The binder, a nanobody, covered a patch of a DUF4180 domain-containing protein where two helices run out into loops. A tryptophan and a tyrosine gave this surface an aromatic center, with charged side chains around the rim.

Target sequence: MPDVVRTRHGATVLMCAEDGPPITDEQSAVDLIGTLWGQDVRWLVLPVARLSEDFLVLRTRVAGAVVQKFQQYGFAVAVVGDITEQVAASTALRDFVYESNRGRQLWFVADEAELDARLSAAA

Starting nanobody: QWQLVESGGGLVQAGGSLRLSCTASGRISSSDIFGWYRQTAGNEREWVAYILSDGDAIYADSVKGRFTISRDNAKNTVYLQMNSLKPEDTAVYYCAAVSMIYEGGDRIRGKQSWGQGTPVTVSS

The predicted pose of the binder on its target:
């Protein structure tokens, strides 16, 4: 399935498909960014399945590198999916998710309903 | 919003070089992002290269090692140096810009502008 641009609650978002190229490192982030030029996208909505397992393992620094690259080009990121097990297994990830969700650059949400709630509140 | 004017396109033999220029009508900020796209007949525009204010540049795989993007903020100009040109590089080349805005410490993309395009033909 292709990635699809949508307007949700006044924000233009890229809804990324689960079966697209995995986002594993800076280069994969750059490849996605290259396809978005010409589109007025603010949020990149990435299902957890689109991310490497290392993304949620903070000591690998994959999340930091990927998110920083997107932020450098003016994109915010929302990760959509169930990460309950990973959060339960790592206090560092739990704290990172909590602090990220208090900002406007990186969100971790369980589903699209929570995504919509956050987009609506941010409008 | 800028008006962007491309120049430097033309006809060149395979293996040759061209330098494209993109001049902005208004002041360009050090934080703005500039890039080049190209379009062949009947296809969507494809990205070629981006450049940030700090000189960090990214390139499409098809042009890596052959093309170099640069900017001269004092002249409000962005360049694309195209070397080792191939017939596959034949396209209309468009300059594009995205303004960057800071609100509450967040970096936010503003409006995007396109140039009118400059045609490049690479003959075999």
């Amino acid at each position: 399935m292709p990635d699809v641009v949508r307007t949700r609650h006044g924000a233009t978002v890229l809804m990324c498909a689960e079966d697209g190229p995995p986002i594993t490192d800076e280069q994969s982030a750059v490849d996605l960014i290259g396809t978005l030029w010409g589109q007025d996208v603010r949020w990149l909505v990435l299902p957890v399945a689109r991310l490497s397992e290392d993304f949620l393992v903070l000591r690998t620094r994959v999340a930091g590198a990927v998110v920083q690259k997107f932020q450098q080009y003016g994109f915010a990121v929302a990760v959509v999916g169930d990460i309950t097990e990973q959060v339960a297994a790592s206090t560092a990830l739990r704290d990172f998710v909590y602090e990220s969700n208090r900002g406007r650059q990186l969100w971790f949400v369980a589903d699209e309903a929570e995504l919509d709630a956050r987009l609506s509140a941010a409008a | 919003q800028w008006q962007l004017v491309e120049s430097g396109g033309g006809l060149v033999q395979a293996g040759g070089s061209l330098r494209l220029s993109c001049t902005a009508s208004g002041r360009i900020s050090s934080s703005d992002i500039f890039g080049w796209y190209r379009q062949t007949a009947g296809n969507e525009r494809e990205w070629v290269a981006y450049i940030l204010s700090d000189g960090d540049a990214i390139y499409a795989d098809s042009v890596k090692g052959r093309f170099t993007i640069s900017r001269d903020n004092a002249k409000n100009t962005v360049y694309l140096q195209m070397n080792s040109l191939k017939p596959e590089d034949t396209a209309v080349y468009y300059c594009a810009a995205v303004s960057m805005i800071y609100e509450g410490g967040d970096r936010i993309r503003g409006k995007q502008s396109w140039g009118q395009g400059t045609p490049v033909t690479v003959s075999s």

None of these nanobodies was made or assayed, so every structure and binding effect is a prediction. Numbering runs sequentially along each chain and follows no antibody scheme.

At the start, binder I33 and Y50 lay against both target aromatics, W37 and Y73. Binder Y37 and W114 added to the packing on the tryptophan, and binder L52, I58 and M100 surrounded the tyrosine. Each mutant was built on the best design so far, the baseline, and compared with it.

## Mutant 1: positions 56 and 98

With D to H at position 56 and V to I at position 98, computed binding went down. In CDR2, D56 had formed a salt bridge with target K69, whereas histidine found no lasting partner. In CDR3, isoleucine packed against target W37, which valine had only grazed. The lost charge pair seemed the likelier cost.

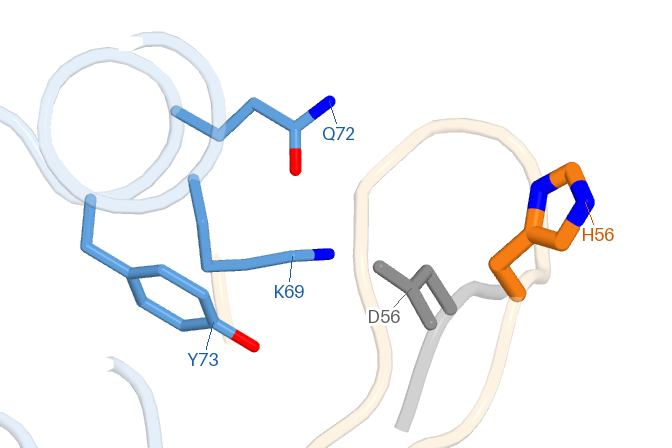
D to H at position 56 near target K69, Q72 and Y73, with the old side chain gray, the new one orange and the target blue. Here and below, any dashes link polar atoms that lie close in one sampled model; the text follows the consensus of the predictions, so the two can differ.

## Mutant 2: positions 54 and 109

D to Y at position 54 with R to Y at position 109 was computed to be unfavorable. D54 in CDR2 had brushed target Q72, while R109 in CDR3 had hydrogen-bonded to the backbone of target Y73 and rested on G74 and F75. The mutant could not be placed reliably, so its contacts offered no explanation.

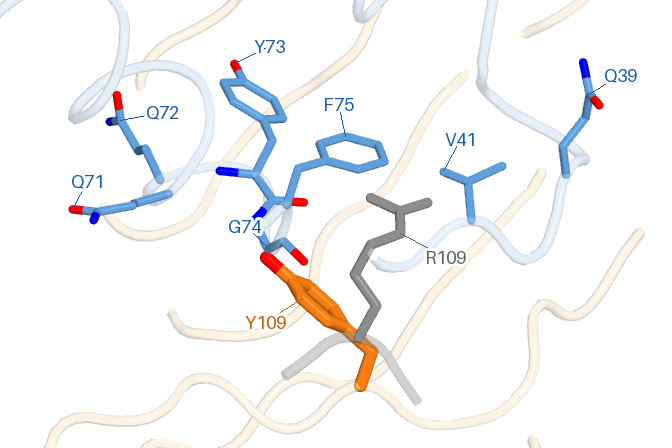
R to Y at position 109, laid onto the earlier pose beside target Y73, G74 and F75.

## Mutant 3: positions 50 and 109

After Y to N at position 50 and R to W at position 109, the modelled interaction got much weaker. No dependable binding mode emerged. The CDR2 tyrosine had spanned target I33, G34, W37 and Y73, probably too broad a surface for asparagine, though losing the arginine's hydrogen bond may also have mattered.

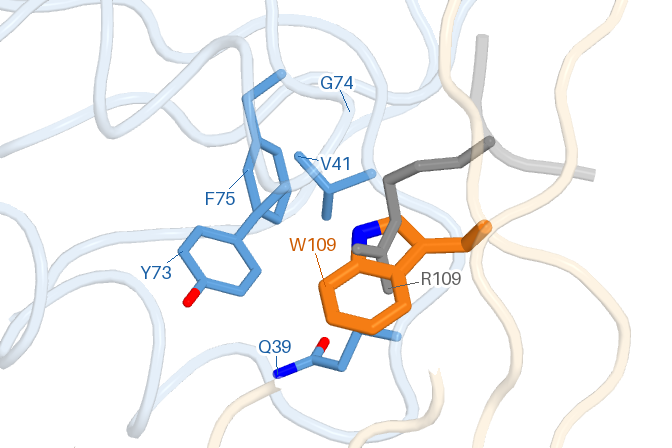
R to W at position 109 with target Q39, V41, Y73, G74 and F75.

## Mutant 4: position 98

On its own, V to I at position 98 was computed to be favorable, and it became the baseline. The extra carbon let the side chain settle against target W37. Elsewhere, binder E103 gained a salt bridge to target R42, and binder D106 packed against target Q105. This pointed to the histidine as the liability in mutant 1.

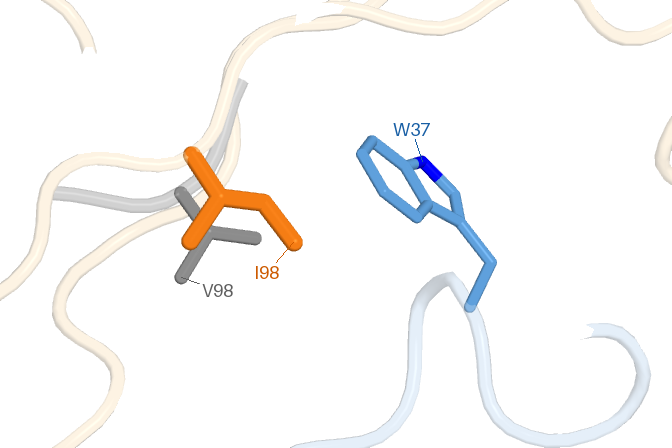
V to I at position 98 beside target W37.

## Mutant 5: positions 52 and 106

L to T at position 52 and D to V at position 106 left computed binding about level, and neither was kept. Threonine preserved leucine's contacts with target Q72 and Y73. Valine still touched target R104 and Q105 but gave up the salt bridge and hydrogen bond. A new hydrogen bond from binder D56 to target Y73 may have compensated.

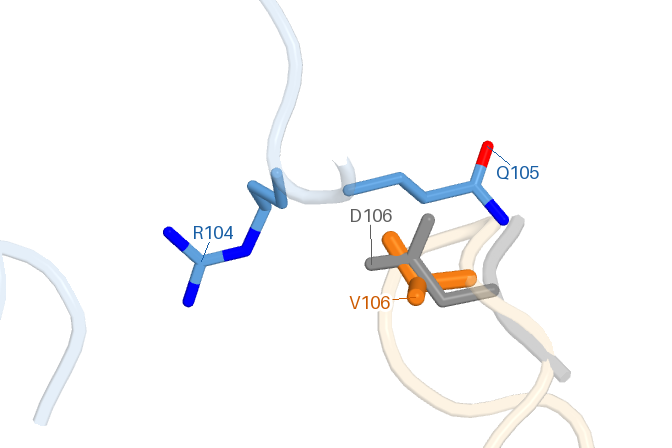
D to V at position 106 beside target R104 and Q105.

## Mutant 6: position 104

G to R at position 104 made little difference to the modelled interaction, and the baseline stood. This CDR3 position went from skimming the target's own R104 to hydrogen-bonding it through the binder backbone. That gain was perhaps offset as binder I33 left target W37 and binder Y50 lost a hydrogen bond to target G34.

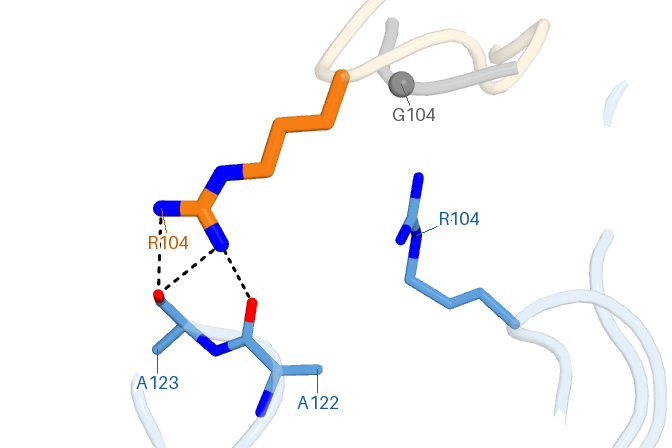
G to R at binder position 104 near target R104, A122 and A123.

## Mutant 7: positions 98 and 110

With I to T at position 98 and G to R at position 110, computed binding went up, and both edits were carried forward. Glycine had made no stable contact. In a shifted pose, the CDR3 arginine lay against target G38 and F75 and hydrogen-bonded to the backbones of Q39, V41, Y73 and G74, while its own backbone bonded to target D40.

A guanidinium group can serve several carbonyls at once, which plausibly tied the two target loops together. Threonine only grazed target W37, so arginine looked the likelier contributor, although neither edit was tried alone.

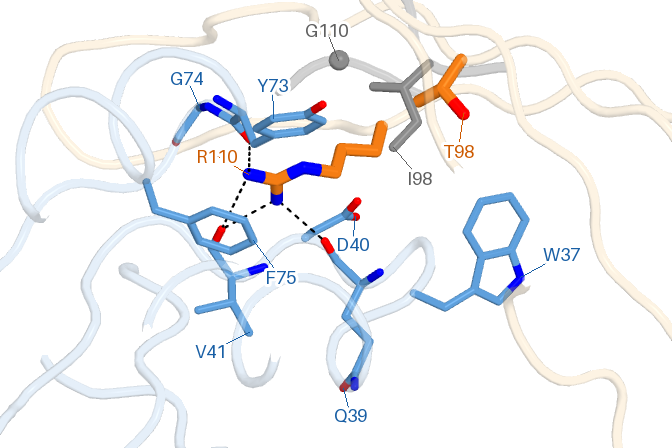
G to R at position 110 and I to T at position 98 among target W37, Q39 to V41 and Y73 to F75.

## Mutant 8: positions 106 and 108

D to F at position 106 with I to L at position 108 was computed to be strongly unfavorable. The aspartate had paired with target R104 and leaned on W43, and the isoleucine had fitted against target D40, R42 and G74. With no trustworthy pose for the mutant, the cause stayed unclear.

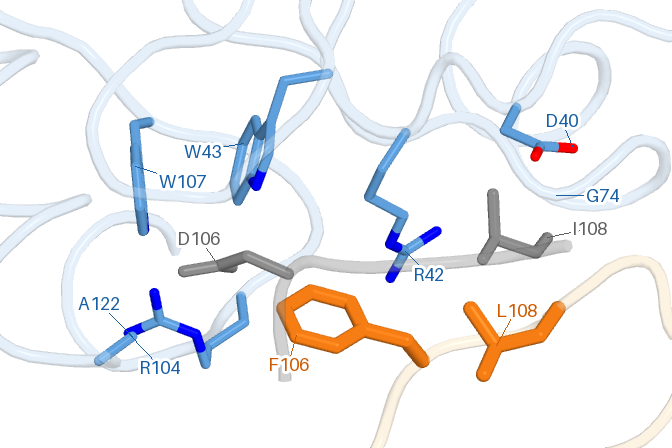
D to F at position 106 and I to L at position 108, laid onto the earlier pose near target D40, R42, W43 and R104.

## Mutant 9: position 58

I to N at position 58 sent computed binding sharply down. Isoleucine had packed against target V30, K69 and Y73, but asparagine hydrogen-bonded to target D31 instead. The binder shifted, its W47, Y50 and L52 losing their packing on target G34, Y73 and Q72, respectively. New polar contacts apparently did not repay those losses in this setting.

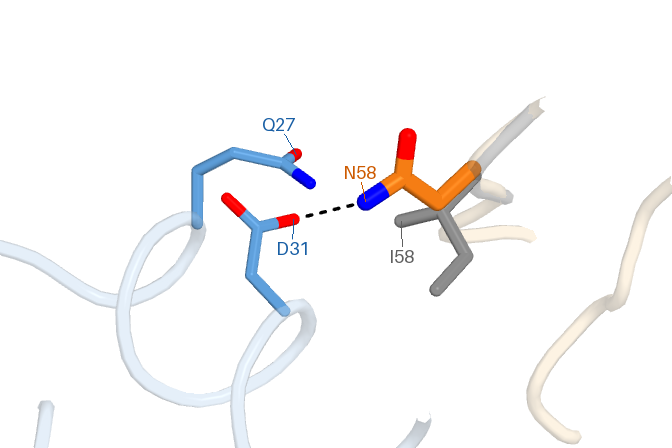
I to N at position 58 near target Q27 and D31, with the old binder laid onto the new pose.

## Mutant 10: position 34

F to M at position 34 was computed to be roughly neutral and was not retained. Neither side chain at this CDR1 position engaged the target steadily, which probably explained the indifference, although binder R110 picked up some packing on target Q39.

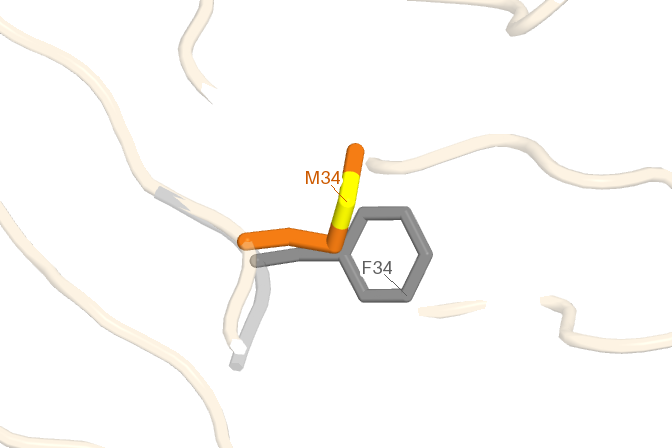
F to M at position 34, with no target residue near enough to draw.

## Mutant 11: positions 102 and 108

Y to K at position 102 and I to V at position 108 made the modelled interaction far weaker. Lysine lost the tyrosine's glancing contact with target R42 and G74. The shorter valine held target R42 but no longer reached D40 or G74. Thinner CDR3 packing, or added positive charge near the target arginine, could have been responsible.

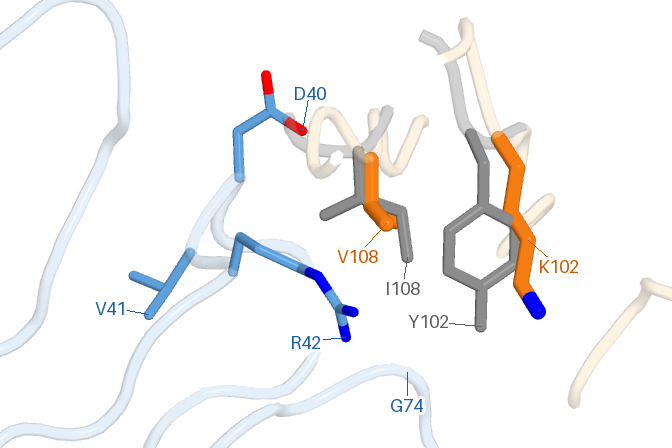
I to V at position 108 and Y to K at position 102 near target D40, R42 and G74.

## Mutant 12: positions 33 and 107

Following I to V at position 33 and R to Y at position 107, computed binding fell steeply. The CDR1 residue traded target Y73 for W37, and the CDR3 residue left target G10 to hover by R42 and G74. The pose moved and binder Y50 also came off target Y73, suggesting that a loosened hold on that ring contributed.

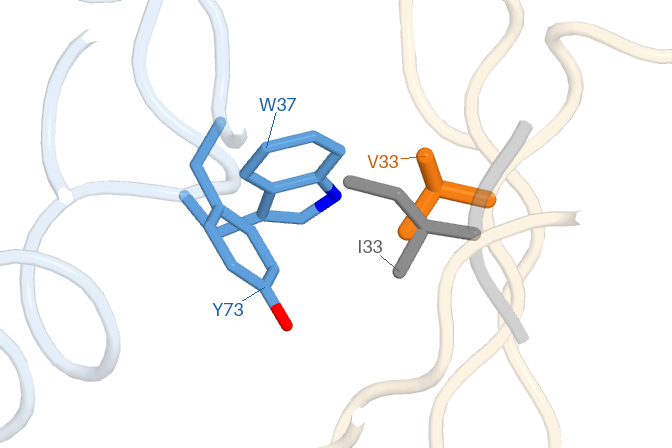
I to V at binder position 33 with target W37 and Y73.

## Mutant 13: position 106

D to E at position 106 was computed to be highly unfavorable. The longer acid paired with target R42, abandoning target R104 and W43, and binder R110 lost its bond to the target Q39 backbone. Since valine had been tolerated in mutant 5, on an earlier baseline, the damage may have come more from rearranging CDR3 than from losing one particular salt bridge.

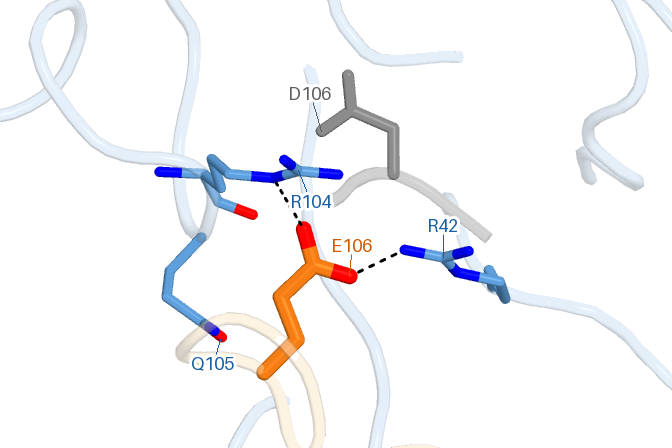
D to E at position 106 near target R42, R104 and Q105, with the old binder laid onto the new pose.

## Mutant 14: positions 109 and 110

With R to Q at position 109 and R to G at position 110, the modelled interaction weakened greatly. Residue 109 exchanged packing on target D40 for packing and a hydrogen bond at target Y73. Glycine retained nothing of R110's network across the two target loops, most likely the larger loss.

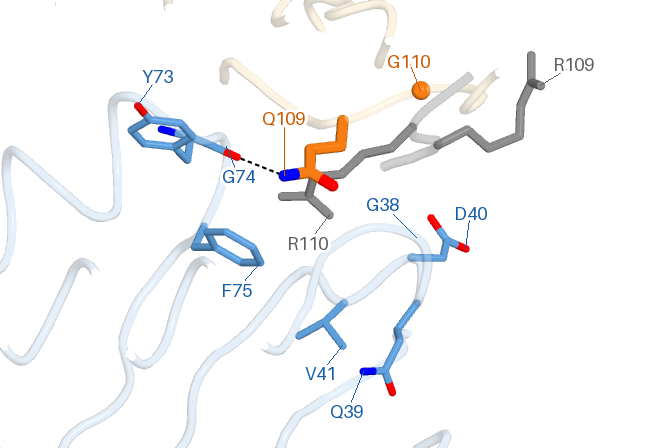
R to G at position 110 and R to Q at position 109 beside target G38 to V41 and Y73 to F75.

## Mutant 15: positions 108 and 110

I to L at position 108 and R to K at position 110 brought computed binding down. Leucine kept target R42 and G74 but lost D40. Lysine lay on target W37 and preserved the bond from its own backbone to D40, yet made none of arginine's other hydrogen bonds. Positive charge alone appeared insufficient, though the leucine may have shared the blame.

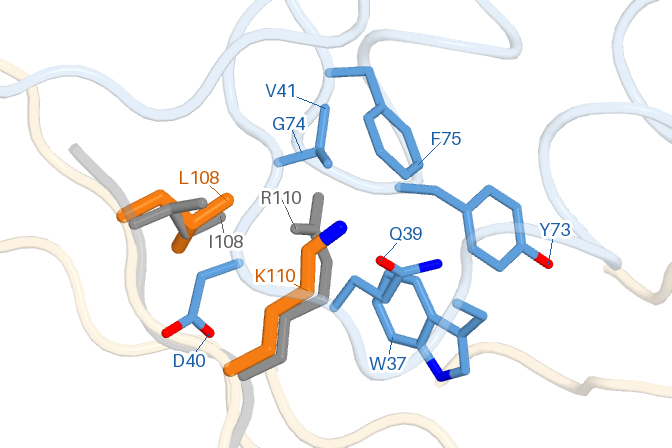
R to K at position 110 and I to L at position 108 near target W37, D40, Y73 and G74.

## Mutant 16: position 100

M to W at position 100 was computed to be very unfavorable. The CDR3 methionine had rested on target Y73, and the mutant had no reliable placement. A rigid indole may simply have been too bulky for a space that suited a flexible chain.

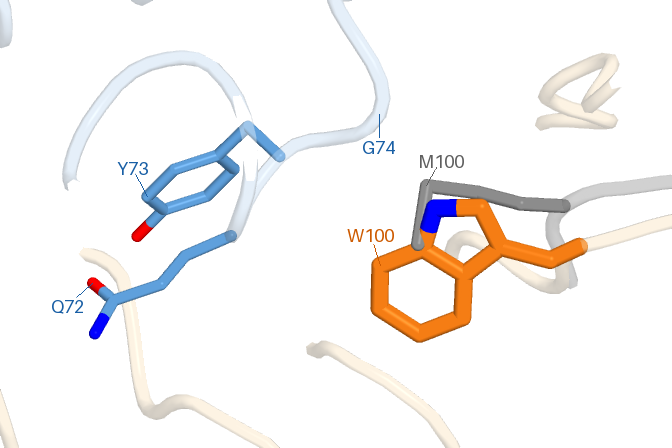
M to W at position 100 beside target Q72, Y73 and G74.

## Mutant 17: position 99

S to E at position 99 lowered computed binding by a wide margin. Neither residue held a target contact, so the effect was presumably indirect, through the shape of CDR3. Binder M100, D106 and I108 lost their packing on target Y73, W43 and G74, respectively, despite new hydrogen bonds elsewhere in the loop.

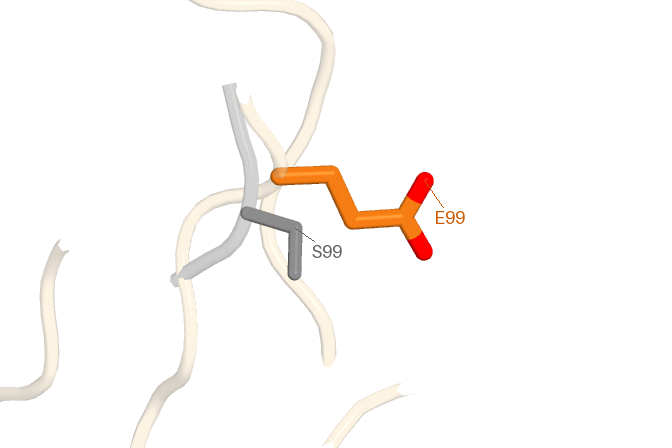
S to E at position 99, with no target residue close enough to show.

## Mutant 18: positions 52 and 58

With L to N at position 52 and I to N at position 58, the modelled interaction got much stronger, and the pair entered the baseline. N52 stayed on target Y73 but released Q72. N58 kept isoleucine's packing on target V30 and now hydrogen-bonded to K69 and Y73. Binder Y50 gained a bond to the target V30 backbone, and the backbone of binder D56 bonded to target Y73.

The same edit at 58 had been strongly unfavorable alone, so its predicted effect depended on position 52. Perhaps replacing leucine let CDR2 settle where the N58 amide could reach these partners. N52 was never tried by itself.

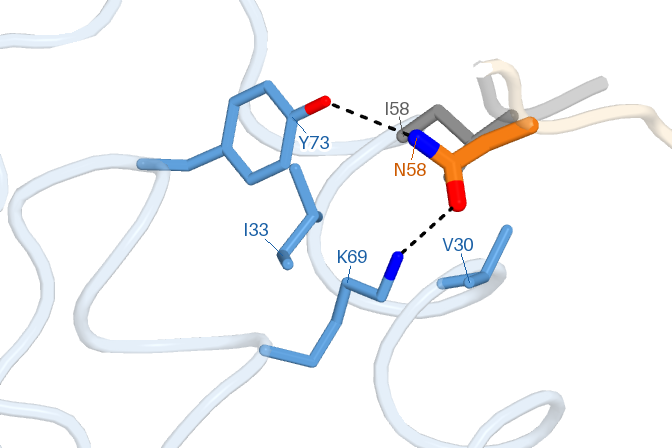
I to N at position 58 among target V30, I33, K69 and Y73.

## The final design and what the target wants

Mutant 18 was the best overall, with computed binding far above the start. It carried L to N at position 52, I to N at position 58, V to T at position 98 (by way of isoleucine) and G to R at position 110. In its confidently predicted interface, binder T98 both packed against and hydrogen-bonded to target W37.

Final nanobody: QWQLVESGGGLVQAGGSLRLSCTASGRISSSDIFGWYRQTAGNEREWVAYINSDGDANYADSVKGRFTISRDNAKNTVYLQMNSLKPEDTAVYYCAATSMIYEGGDRIRRKQSWGQGTPVTVSS

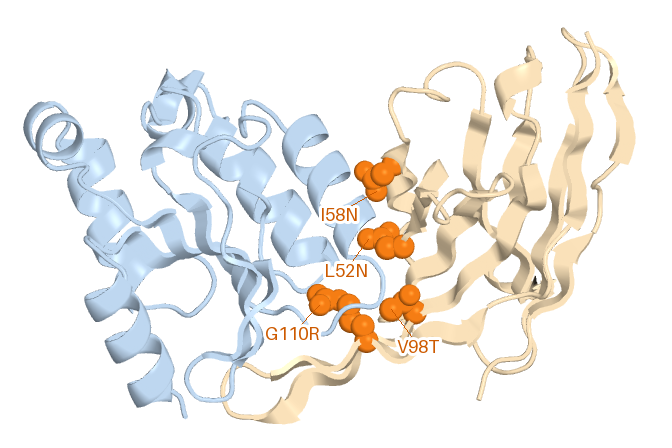
The final complex, with the target pale blue, the binder pale orange and side chains changed from the start as orange spheres.

The predictions favored aromatic and aliphatic cover for target W37 and Y73, supplied by binder I33, Y37, Y50 and M100. They favored arginine at binder position 110 to bridge the backbones of two target loops, and asparagines together at 52 and 58, beside D56, to meet target K69 and Y73. At the rim, they preferred to keep the short acid of binder D106 by target W43 and R104, and binder I108 against target R42.

On the binder, they argued against tryptophan at 100, glutamate at 99 or 106, histidine at 56, and asparagine at 58 without its partner. Mutants that replaced Y50, I108 or R110 also lost computed binding, though each carried a second edit.